Engineer: The target is Carboxypeptidase regulatory-like domain-containing protein, from Planctomycetia.
Target sequence: MSYSILKNIQFLSVALFCFMLTGCGGSSGPPLGNVSGTVTLDGKPLEDATVTFYPGEGRSAIGTTDASGNYTLQFNQDRAGAPIGENIVSITTKREPYHDESNTGNDIEGRKEVVPLRYHAKSELKADVKSGSNTFNFDLESGGPTELDSKTSTEQF
Starting binder sequence: SPPPPGVLFLPDEDYDRFKRMMEEYRRYGRVDPEVERYFRRLMREYAPRNPEARRLWEEYQELLRQ

This is the structural model for those sequences.
């Protein structure tokens, strides 16, 4: 009797312990598809542009274009890709100036927005992300407003 | 040429905590001042380099105006 009860208690303890570990590891985000592609503006590679994939709900995926206009998306520091399903795509070049707090202390210059509103704040771009590898190329055209009319908001940090 | 400065990805825990802070404000009209100070400092670093973080911070500022 005592050994049989002890074995059952050990199984329950192990099962509870495994359940507790599984509960702590609720880290799986949404299913992702790998995404790469290119961005051009008026037929020329658009360097240092930020590409953001917004799913209907939840976290977005973000990447930047290189000198050849190539980008890949990261969902976070550890996971590549974008959420599976329809995403609204936003492409921007605007960057605020900031001070790099590294040992060099470099100041990073700001950048103006050159991408029309229809490709970011009023984006018409969509991408339907599938599991596995996806390629989405965006051949943008200049023209029209690039920013919303400013009501000049004070920085609120 | 070296790549431009990369995106600073907002850690999942901070994203979730920020969403919960906004929900608590929306529901109860209050924010722990220490928590808000933490995120104000955090978002000063992240928002210039992360469009998701900037969008979250702007959403929070809009809640405060209501």

Analyst: The complexes are modelled, and each change in binding is a model's score of a predicted interface, not a laboratory measurement.

Engineer: The first mutant changes two binder residues: Asp12 to Ile in the first helix, and Arg65 to Gly near the end of the third. How does it compare with the starting design, our first template?

Analyst: It is strongly disfavored by the calculation, so the template stays. Asp12 forms a salt bridge with the target's Arg59, while Arg65 only grazes the target's Gln156. With both mutations, the model no longer settles on a reliable complex. Isoleucine has no charge to pair with Arg59, which probably hurts, but the two mutations aren't separated.

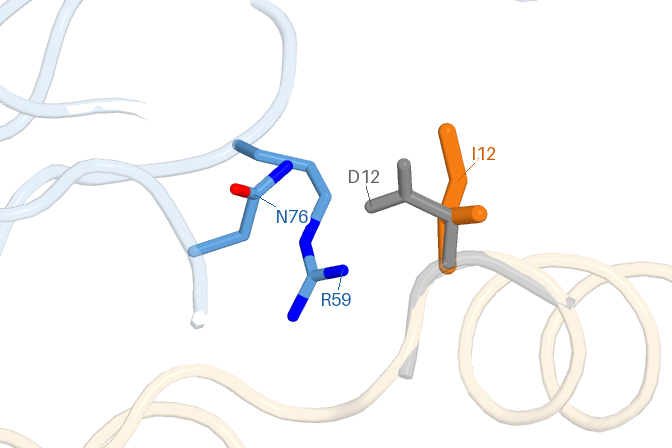
Asp12 to Ile, laid onto the earlier design's pose, with the old side chain in gray, the new one in orange and the target's Arg59 and Asn76 in blue. Throughout, dashed lines are the polar contacts of just the one model drawn; the text goes by what most predictions agree on, which may be fewer bonds.

Engineer: Next is a single mutation at the third helix, Glu52 to Ser. What does it do?

Analyst: A large predicted loss, and the template is unchanged. Glu52 forms a salt bridge with the target's Arg59 and hydrogen-bonds to both the backbone and side chain of its Ser60. In the mutant, no dependable pose remains. Serine is shorter and uncharged, so it likely can't replace that set of contacts.

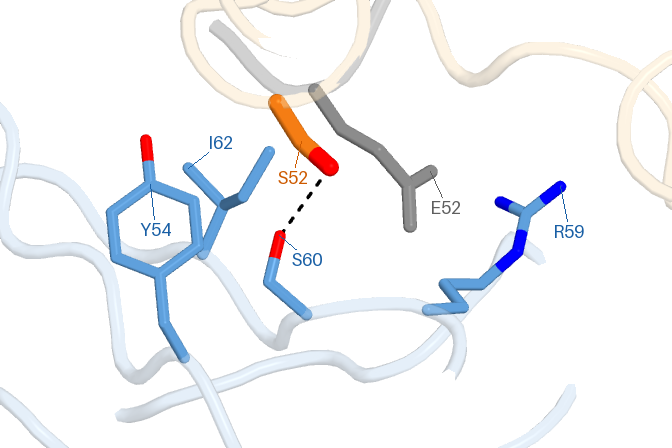
Glu52 to Ser, shown with the target's Tyr54, Arg59, Ser60 and Ile62.

Engineer: Back in the first helix, Tyr15 to Glu puts an acid near Arg59. Does the opposite charge matter?

Analyst: Not enough: predicted binding is far weaker, and the template stands. Tyr15 packs against the target's Arg59, and with glutamate there the predicted complex becomes unreliable. The likely cost is the broad aromatic surface, which a possible charge attraction doesn't make up for.

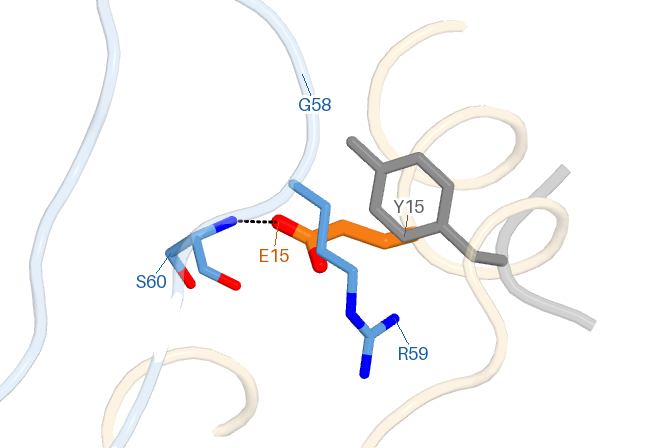
Tyr15 to Glu, shown with the target's Gly58, Arg59 and Ser60.

Engineer: The next mutant pairs Pro51 to Ser, at the third helix, with Gln61 to Val further along it. What is the result?

Analyst: This pair is predicted to be beneficial, a plain gain, and it becomes the new template. Pro51 packs on the target's Thr50 and Ile62; Ser51 instead hydrogen-bonds to Thr52. Gln61 barely meets Gln156, and Val61 has no lasting contact. Elsewhere, Pro5 and Pro48 now pack on the target's Tyr98, and Tyr15 hydrogen-bonds to the backbone of Gly58. A small polar residue plausibly suits the threonine-bearing strand, but the mutations came together, so neither can be credited alone.

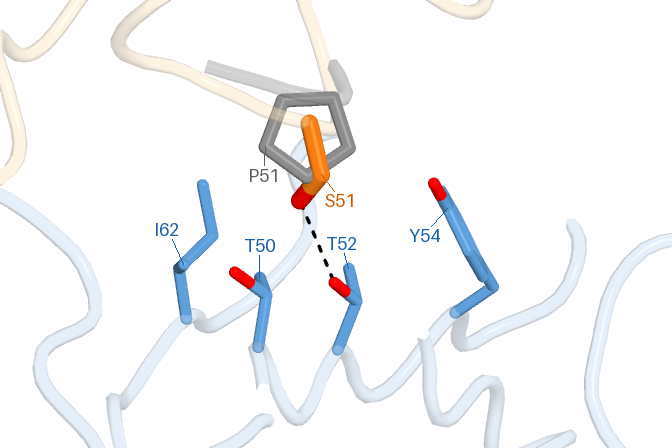
Pro51 to Ser, shown with the target's Thr50, Thr52, Tyr54 and Ile62.

Engineer: On that template, Arg54 to Tyr changes a third-helix residue that lies only at the margin of the target's Thr92. What follows?

Analyst: It is predicted to destabilize the complex strongly, so the mutation isn't kept. Tyr54 does gain contacts, packing on and hydrogen-bonding to the target's Glu96. But the binder shifts: Pro4 leaves Asp48, Pro5 leaves Tyr98 and Val7 leaves Ile62. New contacts from Phe9 and Asn50 don't compensate. The bulky ring may favor a different, poorer placement.

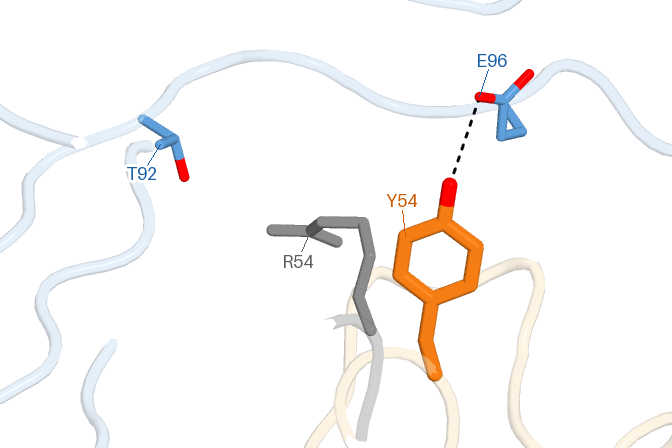
Arg54 to Tyr, shown with the target's Thr92 and Glu96.

Engineer: Now a double mutant: Pro48 to Arg, in the loop before the third helix, and Arg65 to Gln near the binder's end. Better or worse?

Analyst: Much worse by prediction, and the template holds. Arg48 still packs on the target's Tyr98, as Pro48 does. Gln65 loses Arg65's packing and backbone hydrogen bond at Thr152. The pose also moves, costing Pro5 its contact with Tyr98, Tyr15 its bond to Gly58 and Ser51 its bond to Thr52. Arg55 gains a hydrogen bond to Tyr54. Glutamine's lack of charge may contribute, but the contacts don't show which mutation does the damage.

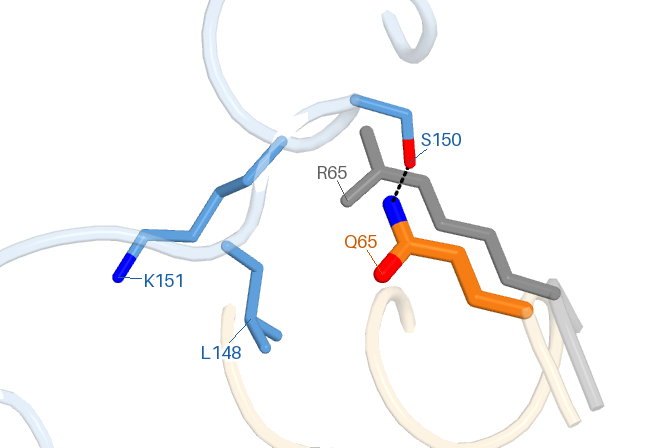
Arg65 to Gln, with the old binder laid onto the new pose and the target's Leu148, Ser150 and Lys151 shown.

Engineer: Arg55 to Phe, in the third helix, swaps a charged chain for an aromatic one beside the target's Tyr54. Does that pay?

Analyst: No, the calculation strongly disfavors it, and Arg55 stays. Phe55 packs on Tyr54 just as Arg55 does, so the local contact survives. The losses are distant: Pro4 from Asp48, Pro5 from Tyr98 and Arg65 from Thr152. Losing the positive charge may matter, but these contacts don't really explain so large a drop.

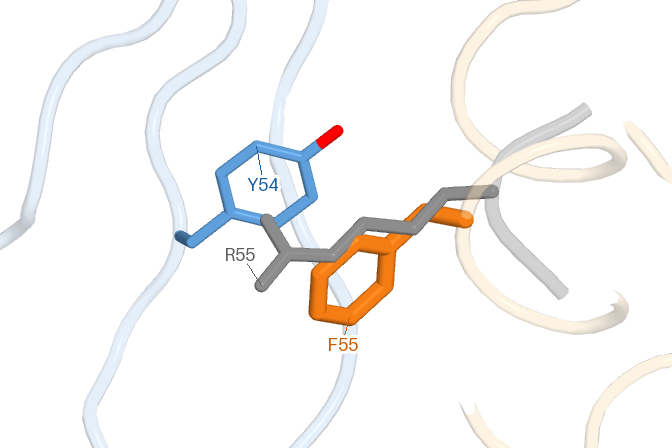
Arg55 to Phe, shown with the target's Tyr54.

Engineer: Pro4 to Asn is in the binder's opening loop. What happens there?

Analyst: Predicted binding is far stronger, making this the new template. Pro4 packs on the target's Asp48 and Thr64. Asn4 packs on Gly63, hydrogen-bonds to the backbone of Thr64 and Thr72, and also bonds to the side chains of Thr64 and Gln74. Pro3 joins in against Gln74, though Pro5 lets go of Tyr98. Asparagine's polar side chain can form hydrogen bonds that proline's cannot, which probably accounts for much of the gain.

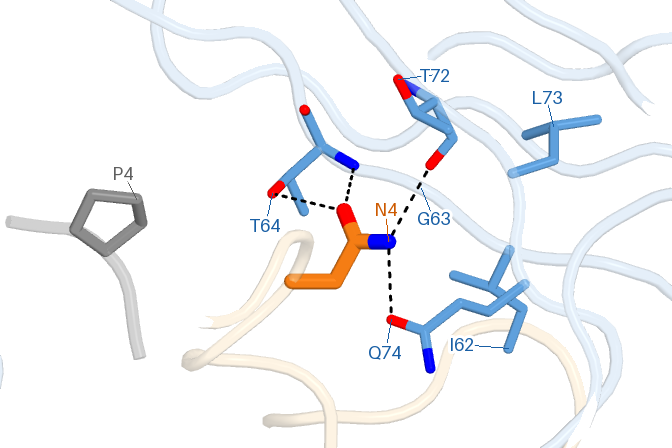
Pro4 to Asn, with the old binder laid onto the new pose and the target's Ile62, Gly63, Thr64, Thr72, Leu73 and Gln74 shown.

Engineer: Phe9 to Leu, in the same loop, comes with Pro48 to Arg. How does this pair do?

Analyst: There is a large predicted loss, so both residues revert. Phe9 packs along the target's Gln74, Phe75, Asn76 and Gln77; Leu9 keeps Gln74 and Asn76, adds Ile62 and misses the other two. Arg48 retains the contacts with Glu96 and Tyr98 and adds a hydrogen bond to the backbone of Pro97. Asp12 also gains a bond to Asn76, yet Asn4 loses Gly63 and its bond to the Thr64 backbone, and Pro3 loses Gln74. Leucine's smaller, non-aromatic side chain may cover this surface less well, though the share of each mutation is unknown.

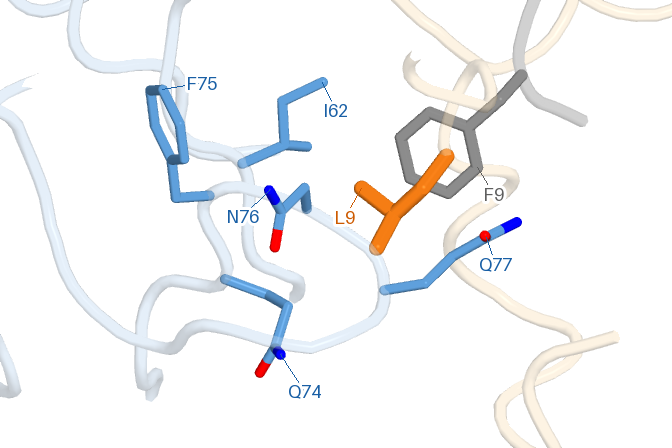
Phe9 to Leu, shown with the target's Ile62, Gln74, Phe75, Asn76 and Gln77.

Engineer: Asn50 to Ile sits just before the third helix, where Asn50 has only slight contact with the target's Ile62. Is the site tolerant?

Analyst: Not to isoleucine: the mutation is predicted to be highly deleterious, and the template remains. Ile50 makes no stable contact of its own, and the binder shifts. Asn4 loses Gly63 and the Thr64 backbone, while Pro3 loses Gln74. Phe9 reaches Ile62 and Arg55 bonds to Tyr54, without rescuing the score. Replacing a polar residue with a greasy one may disturb this loop, but that is only a guess.

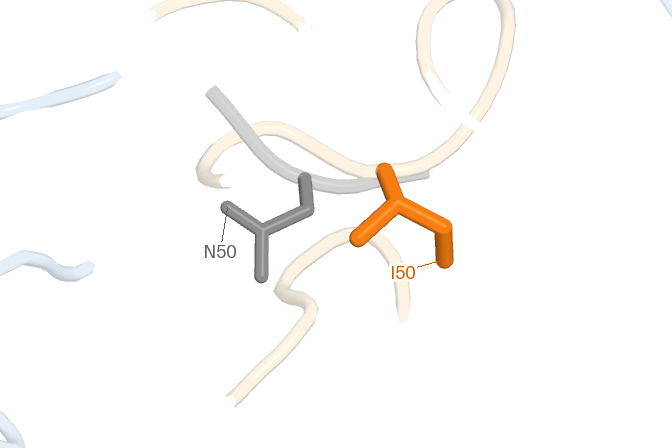
Asn50 to Ile, with the old binder laid onto the new pose and no target residue close enough to be drawn.

Engineer: What about Glu58 to Ser, in the third helix?

Analyst: It is predicted to be neutral, and the template is retained. Glu58 packs on the target's Thr154, a contact the shorter serine gives up, while Ser51 additionally packs on Thr52. The Thr154 contact therefore seems to contribute little.

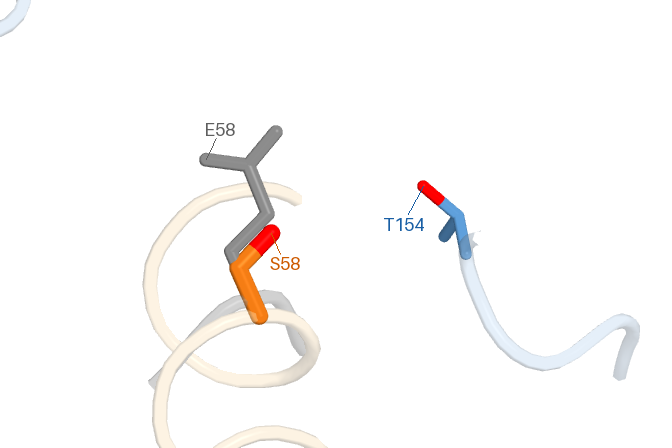
Glu58 to Ser, shown with the target's Thr154.

Engineer: Another pair: Ala47 to Thr, in the second helix, and Arg55 to Met, in the third. What does the model say?

Analyst: It predicts a severe loss, and neither mutation is carried forward. Ala47 packs on the target's Phe157, whereas Thr47 merely skims Tyr98. Met55 trades Tyr54 for Thr52 and Ile62. In the shifted pose, Phe9 and Glu52 touch Ile62, but Asn4 loses Gly63 and its bond to Thr64's side chain, and Pro3 loses Gln74. Methionine, like phenylalanine before it, lacks arginine's charge, but Ala47 to Thr could equally be responsible.

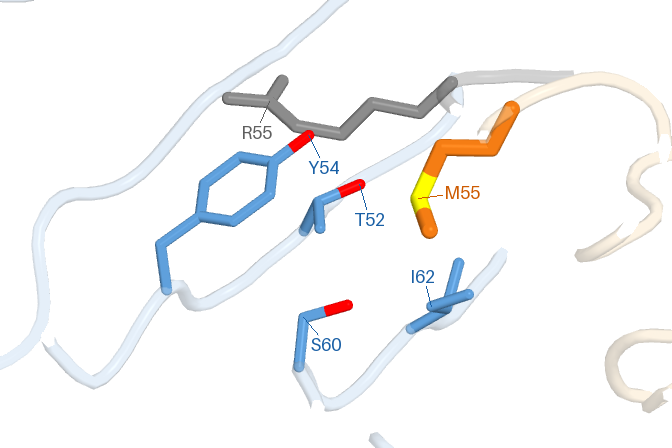
Arg55 to Met, with the old binder laid onto the new pose and the target's Thr52, Tyr54, Ser60 and Ile62 shown.

Engineer: Tyr15 to Glu returns, this time on a template with Asn4, Ser51 and Val61. Does the new background change the answer?

Analyst: It doesn't: the mutant is again strongly disfavored, and Tyr15 remains. Its packing on the target's Arg59 is replaced by a complex the model can't place with confidence. The same inference holds, that glutamate doesn't supply the aromatic surface.

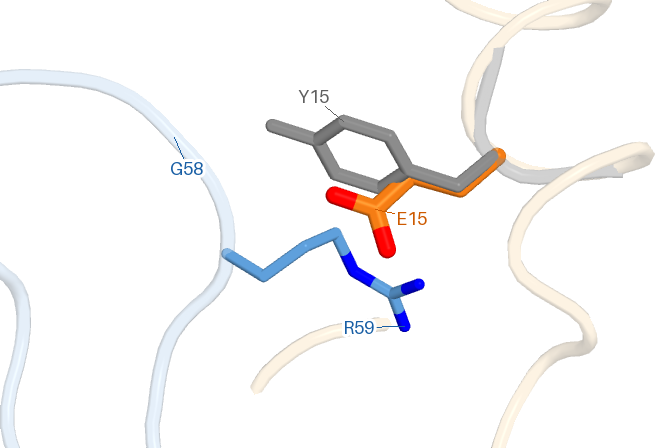
Tyr15 to Glu, laid onto the earlier design's pose, with the target's Gly58 and Arg59 shown.

Engineer: Asp12 to Tyr, in the first helix, is combined with Arg49 to Leu, in the loop before the third. How does it fare?

Analyst: Predicted binding is far weaker, so the template survives. Asp12 has its salt bridge with the target's Arg59, and Arg49 packs on Tyr98. The mutant has no trustworthy pose. Tyrosine, like isoleucine earlier, lacks the negative charge to pair with Arg59, but again a second mutation clouds the cause.

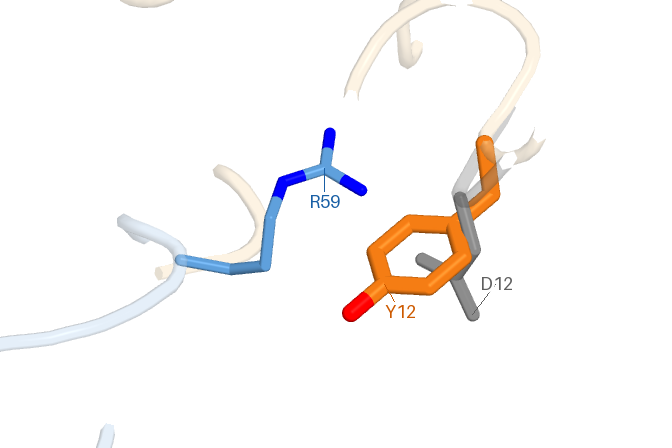
Asp12 to Tyr, laid onto the earlier design's pose, with the target's Arg59 shown.

Engineer: Arg65 to Lys keeps the positive charge near the binder's end. Does anything change?

Analyst: Hardly; the calculation calls it neutral, and arginine is kept. Arg65 brushes the target's Ser153, and Lys65 brushes Lys151 instead. Glu58 loses Thr154, which already looked dispensable. With so little contact either way, a small effect is unsurprising.

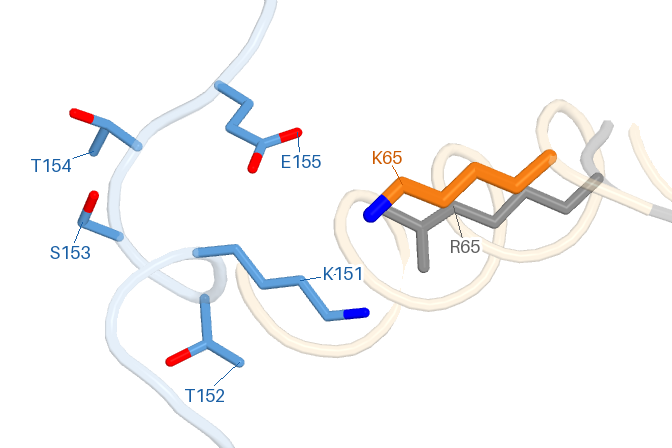
Arg65 to Lys, shown with the target's Lys151, Thr152, Ser153, Thr154 and Glu155.

Engineer: Leu10 to His, in the opening loop, is joined by Glu58 to Asp in the third helix. What is the outcome?

Analyst: The pair is predicted to be very deleterious, leaving the template in place. Leu10 hydrogen-bonds to the target's Arg59 through its own backbone, and Glu58 packs on Thr154. Neither contact can be read reliably in the mutant. Since Glu58 to Ser is neutral, suspicion leans toward the polar histidine at position 10, but the pair doesn't prove it.

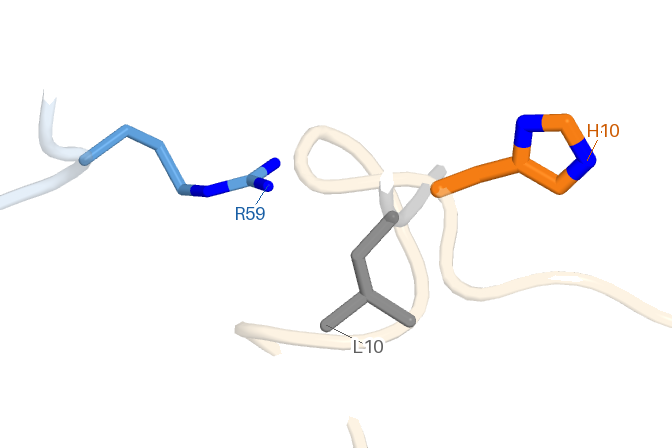
Leu10 to His, laid onto the earlier design's pose, with the target's Arg59 shown.

Engineer: Asn4 to Leu tests a greasy side chain in the opening loop. Does it hold up?

Analyst: No, it brings a large predicted loss, and Asn4 stays. Leu4 only skirts the target's Asp48 and Thr64, and the hydrogen bonds to Thr64, Thr72 and Gln74 vanish, as does the packing on Gly63. Pro3 and Glu58 lose contacts too. Leucine's side chain can't hydrogen-bond, which fits the loss.

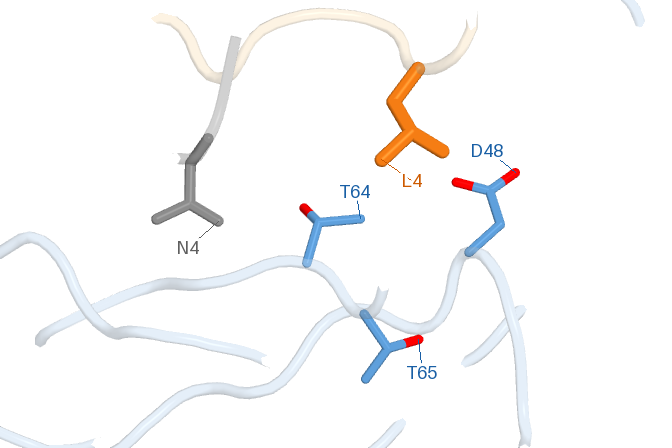
Asn4 to Leu, with the old binder laid onto the new pose and the target's Asp48, Thr64 and Thr65 shown.

Engineer: Which design finishes as the best?

Analyst: The template carrying Pro4 to Asn, Pro51 to Ser and Gln61 to Val, whose predicted binding is far stronger than the starting design's.
Final binder sequence: SPPNPGVLFLPDEDYDRFKRMMEEYRRYGRVDPEVERYFRRLMREYAPRNSEARRLWEEYVELLRQ

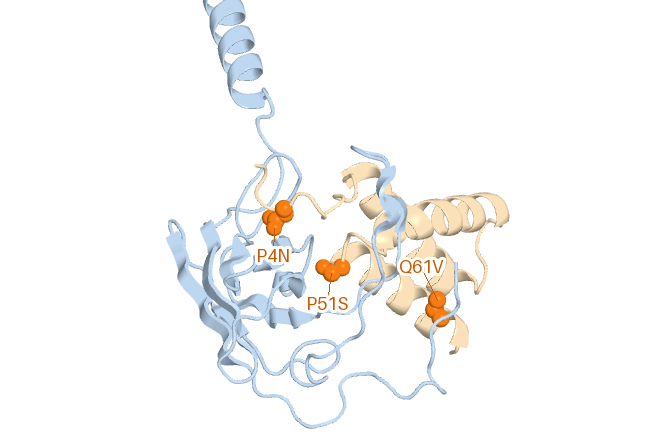
The whole final complex, with the target in pale blue, the binder in pale orange and the side chains that differ from the start as orange spheres.

Engineer: So what does this target want from a binder?

Analyst: The predictions favor a polar, hydrogen-bonding residue at position 4, facing Gly63, Thr64, Thr72 and Gln74: asparagine beats proline, and leucine fails. Around the target's Arg59 and Ser60, they favor keeping Glu52 for its charge and reach, and Tyr15 for its aromatic ring. Asp12 probably belongs with them, though it was only ever changed alongside another residue.

Engineer: And beyond that cluster?

Analyst: Phe9 looks useful as a broad aromatic against Gln74 through Gln77, and Ser51 as a small polar partner for Thr52, but both rest on paired mutations. Arg55 is best left alone, since phenylalanine fails there by itself. Met43, Arg44, Ala47 and Trp57 gather around the target's Phe157; only Ala47 was varied, and not by itself, so their importance is inferred from contacts.

Engineer: What should a designer avoid?

Analyst: Uncharged replacements for Glu52, glutamate at 15, and a greasy residue at 4 or 50. Tyrosine at 54 is a warning too: it gains contacts of its own while the complex as a whole is predicted to suffer. Positions 58 and 65 look more forgiving, at least toward serine and lysine respectively.